# Redesigning a minibinder against a PEP-CTERM sorting domain-containing protein

The target, a PEP-CTERM sorting domain-containing protein from Betaproteobacteria: MRSLFRGAATTLAALLLPLSAANASIIDYTSTALGGNHWRFDYTVHNDTLGTPLDEFTVFFDENLFANLAGATGPSGWDVLLIQPDTGIPAAGYFDGLALTGGIAFGDTLGGFSVTFDYLGAGTPVAQLFSIVDPNSFLELDSGLTKSSSVPLPGTLPLMLAGMGAMAYWQRRRDGGAQ

The starting minibinder, 77 residues long: DAVRDVTIAGVDVRIDLETGEIEADADPDDPNADRLVGLIFMFARQAYMRRNDPDATFTERVEVDDDGRLRLYLRPN

Structure prediction before any mutation:
Amino acid sequence: MRSLFRGAATTLAALLLPLSAANASIIDYTSTALGGNHWRFDYTVHNDTLGTPLDEFTVFFDENLFANLAGATGPSGWDVLLIQPDTGIPAAGYFDGLALTGGIAFGDTLGGFSVTFDYLGAGTPVAQLFSIVDPNSFLELDSGLTKSSSVPLPGTLPLMLAGMGAMAYWQRRRDGGAQ
Amino acid sequence: DAVRDVTIAGVDVRIDLETGEIEADADPDDPNADRLVGLIFMFARQAYMRRNDPDATFTERVEVDDDGRLRLYLRPN
């Protein structure tokens, strides 16, 4: 009879989330509205904290905010797996990415992770809990909250928003500065 | 009744939400076996903690049964 253990590290990771939240996030996301309550997240994963390759990560989807996960994709050499949120249990859903040929090396960044969903909350979909896992030892290596990225992409929309924001800021400073 | 039957990534899982105990049979020859075991335990821990005790800790055990399949056991401490 052989036994495999996954120890109490999971409990410790939950307790450590607030302590690691600062300005460092291993996973950034952008959100794209697809119409109605349909949205897409695109994730970018940064290995700035692990001294070893980042080989597996899991992003959690609160069942009260997310439904009908679909369209999961990952970059070449990665396998992605979805587990639906389930309000009947209840339990969060998962987007799990696993490197098949080589993980994200220390200092590297990798994008191309994508998932679609129905968003059940108000406004723009919110940041999510994630866990970084060593697939060989089954230990959680890190955890945290995803961070919305305003990464500039080629195109006119980001420039228009930045220009409009700068104009509004300068206008407020002229008016507010007299105050 | 607090018992739930759910299929997680092709594995049938039975969870008792009152006790936190699970039963699941995973195929050790599945190339995703270790990954699925990890995800099933995370799922079951989350479900128990949210219903009962968000600070719970667990004993997790995986055994190979007489049929050569992985059997998963979870128990709150």

The binder lays its first helix across the target's strands. There the target presents hydrophobic Leu81, Ile83 and Tyr94 and acidic Asp79 and Asp96, while nearby loops add Glu63, Ile89, Ala91 and Phe138. All structures and binding effects here are model predictions, not experimental findings. Each trial mutates the best binder so far, which we call the template.

## Trial 1

Asp34 to Phe and Gly38 to Ala both fall in the binder's first helix, where the old residues graze target Phe138 and Arg6, respectively. In the model, the pair appears to improve binding, and this variant becomes the template. Phe34 packs against target Asn136 and Ser137, and Ala38 against Phe138. Extra buried surface may help, as may alanine's preference for helices, but the two mutations cannot be separated here.

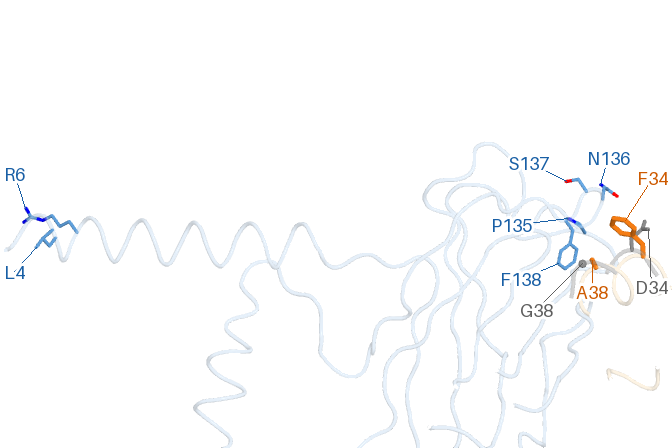
Asp34 to Phe and Gly38 to Ala near target Asn136, Ser137 and Phe138, with old side chains gray, new ones orange and target residues blue. Only one of the repeated predictions is pictured each time, with dashes for its possible hydrogen bonds; the description keeps to bonds found in a majority of the models.

## Trial 2

Gln46 to Glu changes a helix residue that rests on target Ala91 and Ala92 and hydrogen-bonds to Tyr94 and the Ala92 backbone. The prediction is a tighter binder, so Glu46 is kept. Yet it only brushes Tyr94, and binder Leu39 loses contact with target Ile83. The contacts do not explain this gain.

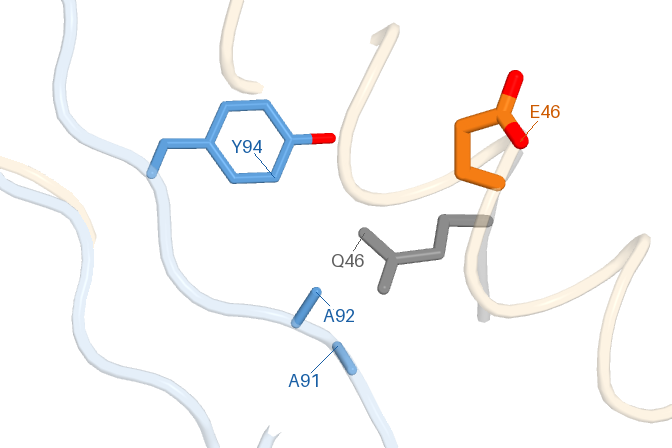
Gln46 to Glu beside target Ala91, Ala92 and Tyr94.

## Trial 3

Phe43 to Gln replaces a helix residue nestled among target Ile83, Ile89, Ala91 and Tyr94, with a backbone hydrogen bond to Tyr94. The variant is expected to fall far short of the template and is dropped. Gln43 keeps that bond and touches Ala91 and Tyr94, but loses both isoleucines. A polar amide probably fills this hydrophobic pocket poorly.

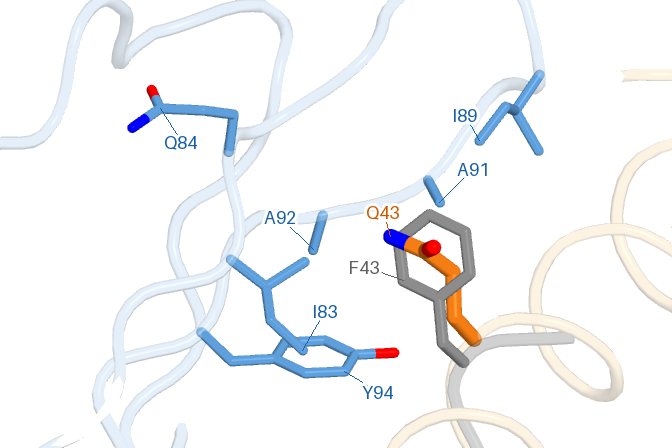
Phe43 to Gln among target Ile83, Ile89, Ala91 and Tyr94.

## Trial 4

Ala9 to Val, Leu17 to Met and Phe34 to Asp come together. Ala9 and Leu17 lie in loops, the first grazing target Leu82 and the second packing on Ile89; Phe34 now only skims Phe138. Modelled binding improves, and all three carry forward. Val9 reaches target Leu81, Met17 stays on Ile89, and Asp34 lies against Phe138. Valine's added hydrophobic contact is a plausible contributor, though it is not isolated.

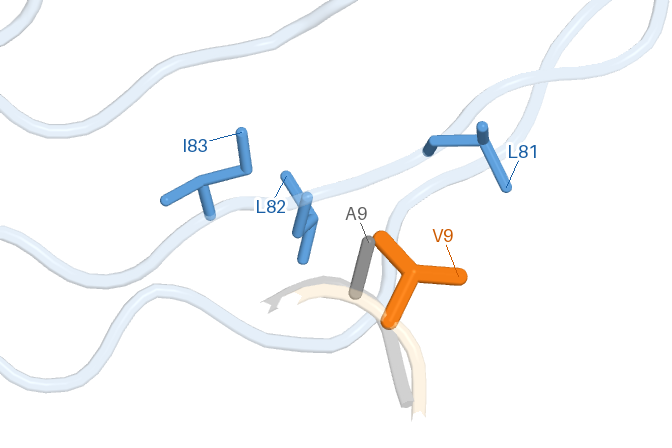
Ala9 to Val beside target Leu81, Leu82 and Ile83.

## Trial 5

Phe43 to Gln is tried on the new template, where the ring still sits among target Ile83, Ile89, Ala91 and Tyr94. The binder is predicted to be far looser, so Phe43 stays. Glutamine again misses both isoleucines, and this time the backbone bond to Tyr94 goes too. The repeat suggests that the pocket needs a large nonpolar occupant.

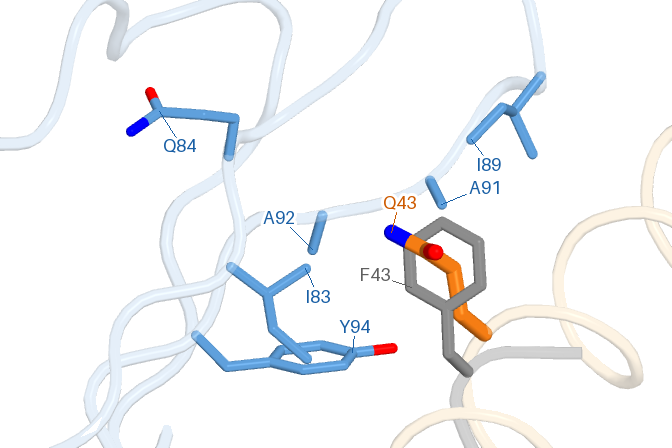
Phe43 to Gln, with target Ile83, Ile89, Ala91 and Tyr94 around it.

## Trial 6

Arg50 to Gln alters a helix residue that forms a salt bridge with target Glu63. We expect much weaker binding than the template's, and Arg50 is retained. Gln50 still hydrogen-bonds to Glu63, but a neutral amide probably cannot replace the charge attraction. Binder Arg35 also loses a salt bridge to target Glu56.

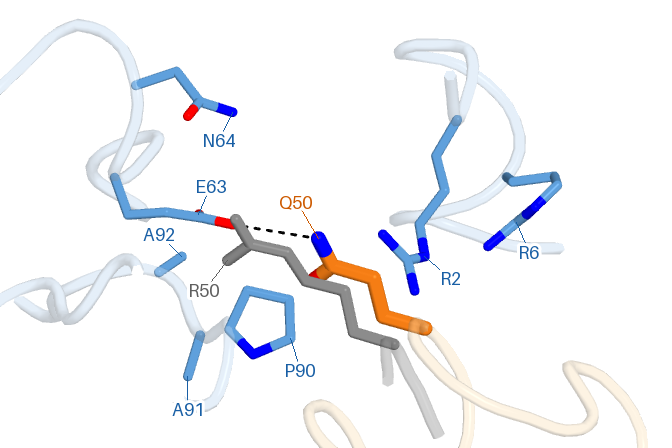
Arg50 to Gln near target Glu63 and Asn64.

## Trial 7

Leu39 to Met, Phe43 to Leu and Glu46 to Gln run along the helix. Leu39 packs on target Tyr94 and Asp96, Phe43 fills its pocket, and Glu46 brushes Tyr94. In the model the trio binds far worse, and none is kept. Met39 adds target Leu81 and Ile83, and Gln46 regains its old contacts, but Leu43 no longer packs on Ile83 or Tyr94. Losing the ring is a likely cause, although the return to Gln46 also undoes an earlier gain.

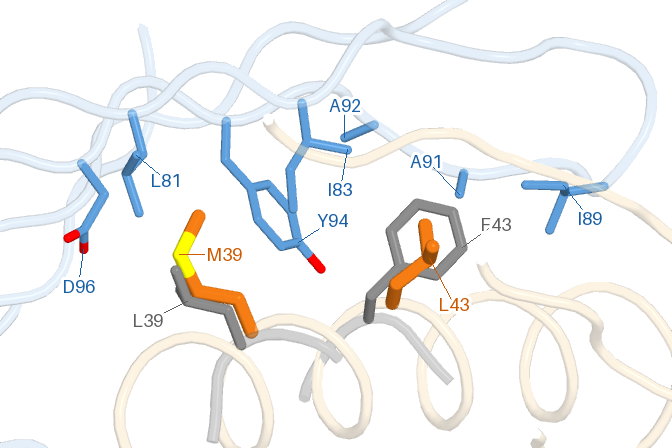
Phe43 to Leu and Leu39 to Met against target Leu81, Ile83, Ile89 and Tyr94.

## Trial 8

Asn32 to Arg changes a loop residue just before the helix, hydrogen-bonded to target Asp79. Predicted binding is tighter, making this the new template. Arg32 makes only glancing contact with target Asp79 and Leu81. A positive charge near the acidic patch may help at a distance, but the direct contacts do not account for the gain.

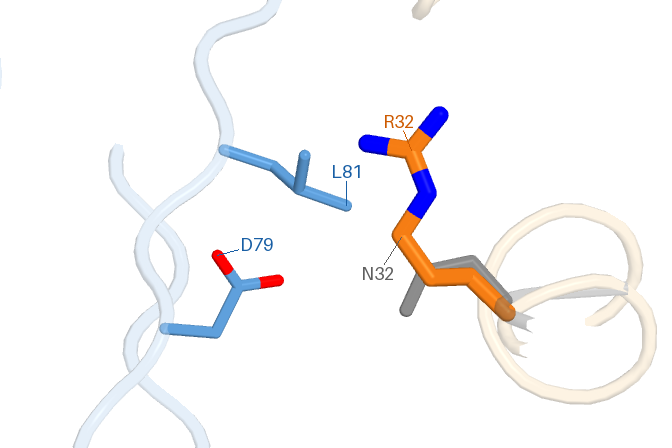
Asn32 to Arg near target Asp79 and Leu81, with the old binder laid onto the new pose.

## Trial 9

Phe43 to Trp is paired with Met49 to Ser. Phe43 occupies the hydrophobic pocket, while Met49, further along the helix, has no steady target contact. The variant is expected to roughly equal the template, which stands. Trp43 keeps all of phenylalanine's contacts, and Ser49 finds no lasting partner. The pocket apparently accepts a larger aromatic ring.

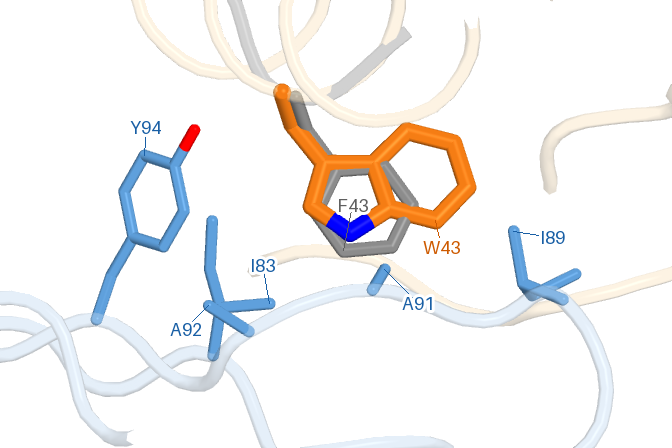
Phe43 to Trp among target Ile83, Ile89, Ala91 and Tyr94.

## Trial 10

Arg35 to Val replaces a helix residue that forms salt bridges and backbone hydrogen bonds with target Asp79 and Asp96, while lying on Leu81 and Leu98. Modelled binding is far worse, and the mutation is discarded. Val35 keeps the leucine contacts but none of the polar ones. The pose shifts, and binder Phe43 and Arg51 lose hydrogen bonds to target Tyr94 and Ile89, respectively. Arg35 probably holds the whole helix in register.

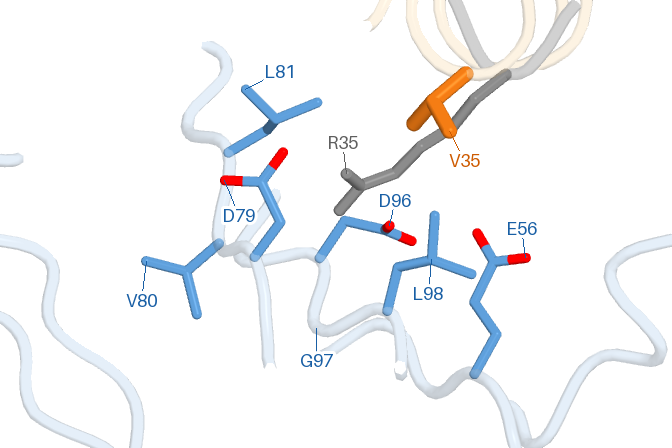
Arg35 to Val near target Asp79, Leu81, Asp96 and Leu98.

## Trial 11

Val37 to Ile enlarges a helix residue with no steady target contact. The prediction is about level with the template, so Val37 stays. Ile37 makes no lasting contact either, presumably leaving its extra carbon nothing to bury at the interface.

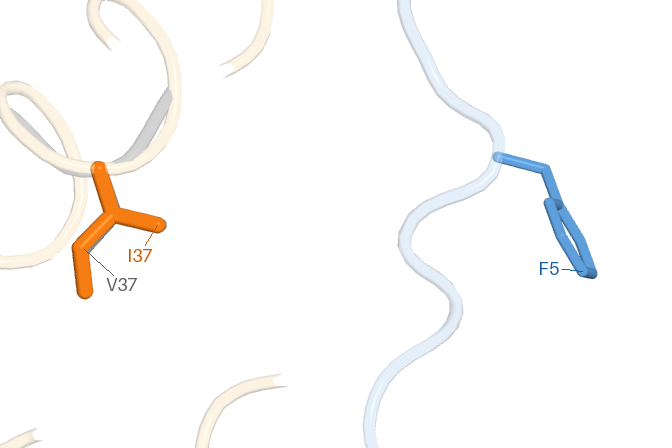
Val37 to Ile, shown with target Phe5.

## Trial 12

Met49 to Arg puts a charge at a helix position that does not reliably touch the target. The variant is expected to match the template and is not adopted. Arg49 finds no steady partner, which suggests that the placement of a positive charge matters more than simply adding one.

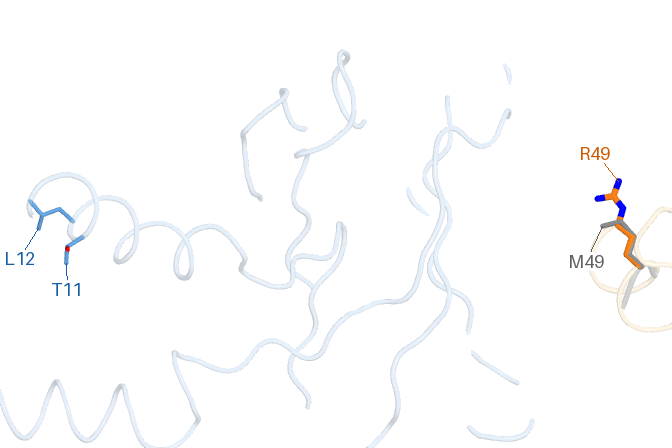
Met49 to Arg, shown with target Thr11 and Leu12.

## Trial 13

Thr59 to Ile changes a residue in the binder's fourth strand that has no steady target contact. In the model, binding is far worse, and the template stands. The variant cannot be docked with confidence, so there are no reliable contacts to explain the loss. An effect on the binder's own fold is possible, but only a guess.

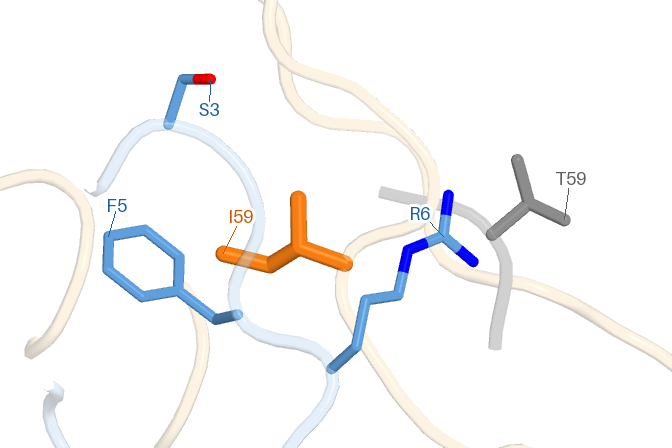
Thr59 to Ile near target Ser3, Phe5 and Arg6, with the variant laid onto the earlier design's pose.

## Trial 14

Ala47 to Glu and Met49 to Leu both lie in the helix. Ala47 grazes target Ile89, Pro90 and Ala91, while Met49 has no regular partner. The binder is predicted to be far looser, and both mutations are dropped. Its placement on the target is again uncertain. Since position 49 has tolerated other substitutions, the likelier culprit is a larger, charged Glu47 crowding a nonpolar loop, though it is not tested alone.

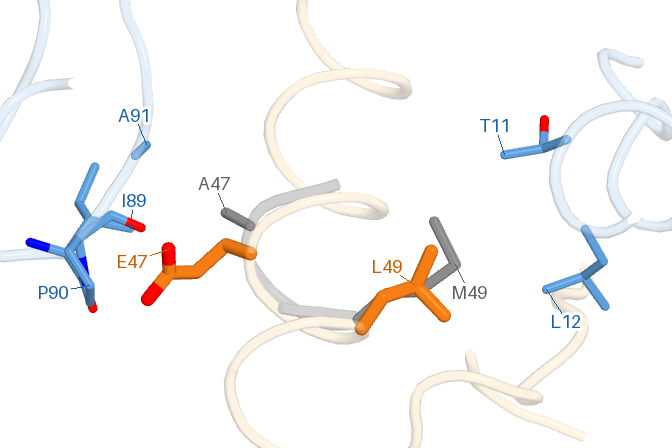
Ala47 to Glu and Met49 to Leu, with target Ile89, Pro90 and Ala91 and the variant laid onto the earlier design's pose.

## Trial 15

Asp34 to Gln removes the charge from a helix residue that just reaches target Phe138. We expect binding about equal to the template's, and Asp34 remains. Gln34 packs against Phe138 to no evident benefit. With Asp, Phe and Gln all accommodated, this position seems permissive.

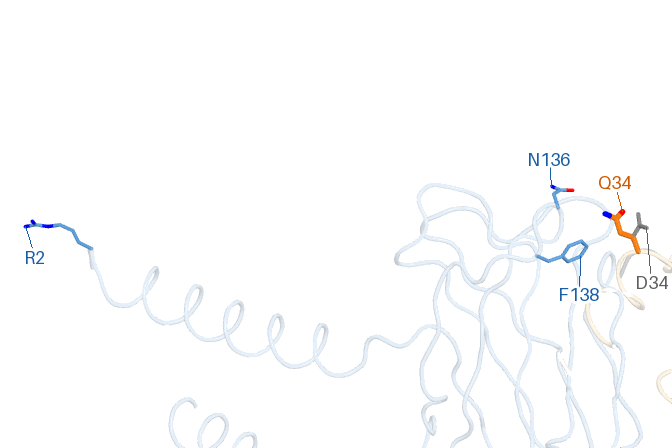
Asp34 to Gln near target Asn136 and Phe138.

## Trial 16

Val9 to Phe enlarges a loop residue resting on target Leu81 and Ile83. Modelled binding is worse, so Val9 is retained. Phe9 keeps both contacts and adds target Leu82, so lost packing is not the explanation. The ring may simply be too bulky to sit comfortably here.

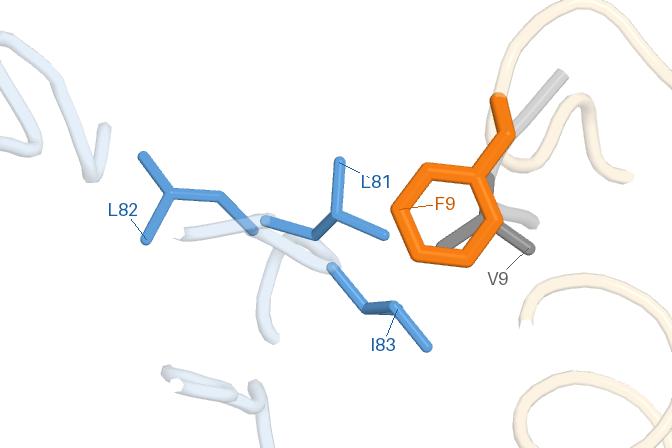
Val9 to Phe against target Leu81, Leu82 and Ile83.

## Trial 17

Ala38 to Gly removes a helix methyl group that packs on target Phe138. Predicted binding is about the same, and the template keeps Ala38. Gly38 scarcely reaches Phe138, but binder Leu39 and Met42 now pack against it, perhaps compensating. The methyl group looks dispensable in this background.

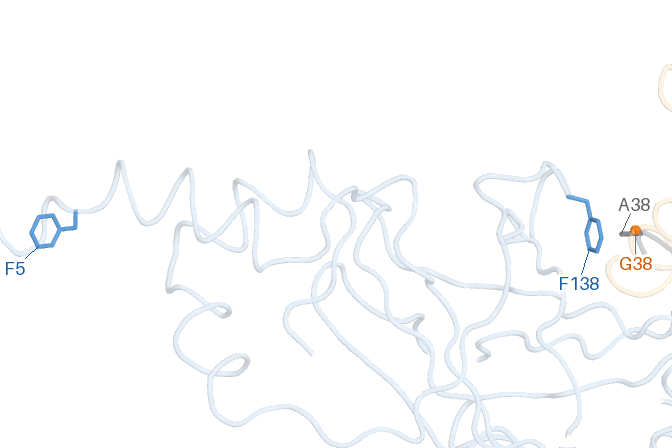
Ala38 to Gly near target Phe5 and Phe138.

## The final design

The best design is the one from trial 8: DAVRDVTIVGVDVRIDMETGEIEADADPDDPRADRLVALIFMFAREAYMRRNDPDATFTERVEVDDDGRLRLYLRPN

It differs from the start by Ala9 to Val, Leu17 to Met, Asn32 to Arg, Gly38 to Ala and Gln46 to Glu. It is predicted to bind far better than the starting binder, with a confidently modelled interface.

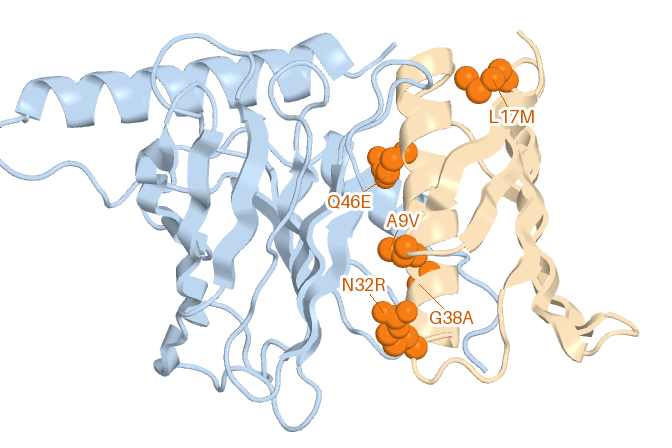
The final complex, with the target pale blue, the binder pale orange and side chains that differ from the start as orange spheres.

## What this target wants

The predictions favor three anchors along the binder's helix. Arg35 engages target Asp79 and Asp96, and Arg50 pairs with target Glu63. Between them, position 43 needs an aromatic ring, Phe or apparently Trp, in the pocket formed by target Ile83, Ile89, Ala91 and Tyr94.

Around these anchors, the model prefers Val to Phe at binder position 9, against target Leu81 and Ile83. It also favors Arg32 and Glu46, for reasons the contacts leave unclear. Binder positions 34, 37, 38 and 49 tolerate the substitutions tried.

The predictions argue against removing either anchoring arginine, making position 43 polar, putting Ile at 59 and, less certainly, placing Glu at 47. Extra contacts alone are a poor guide here, since they can accompany weaker predicted binding.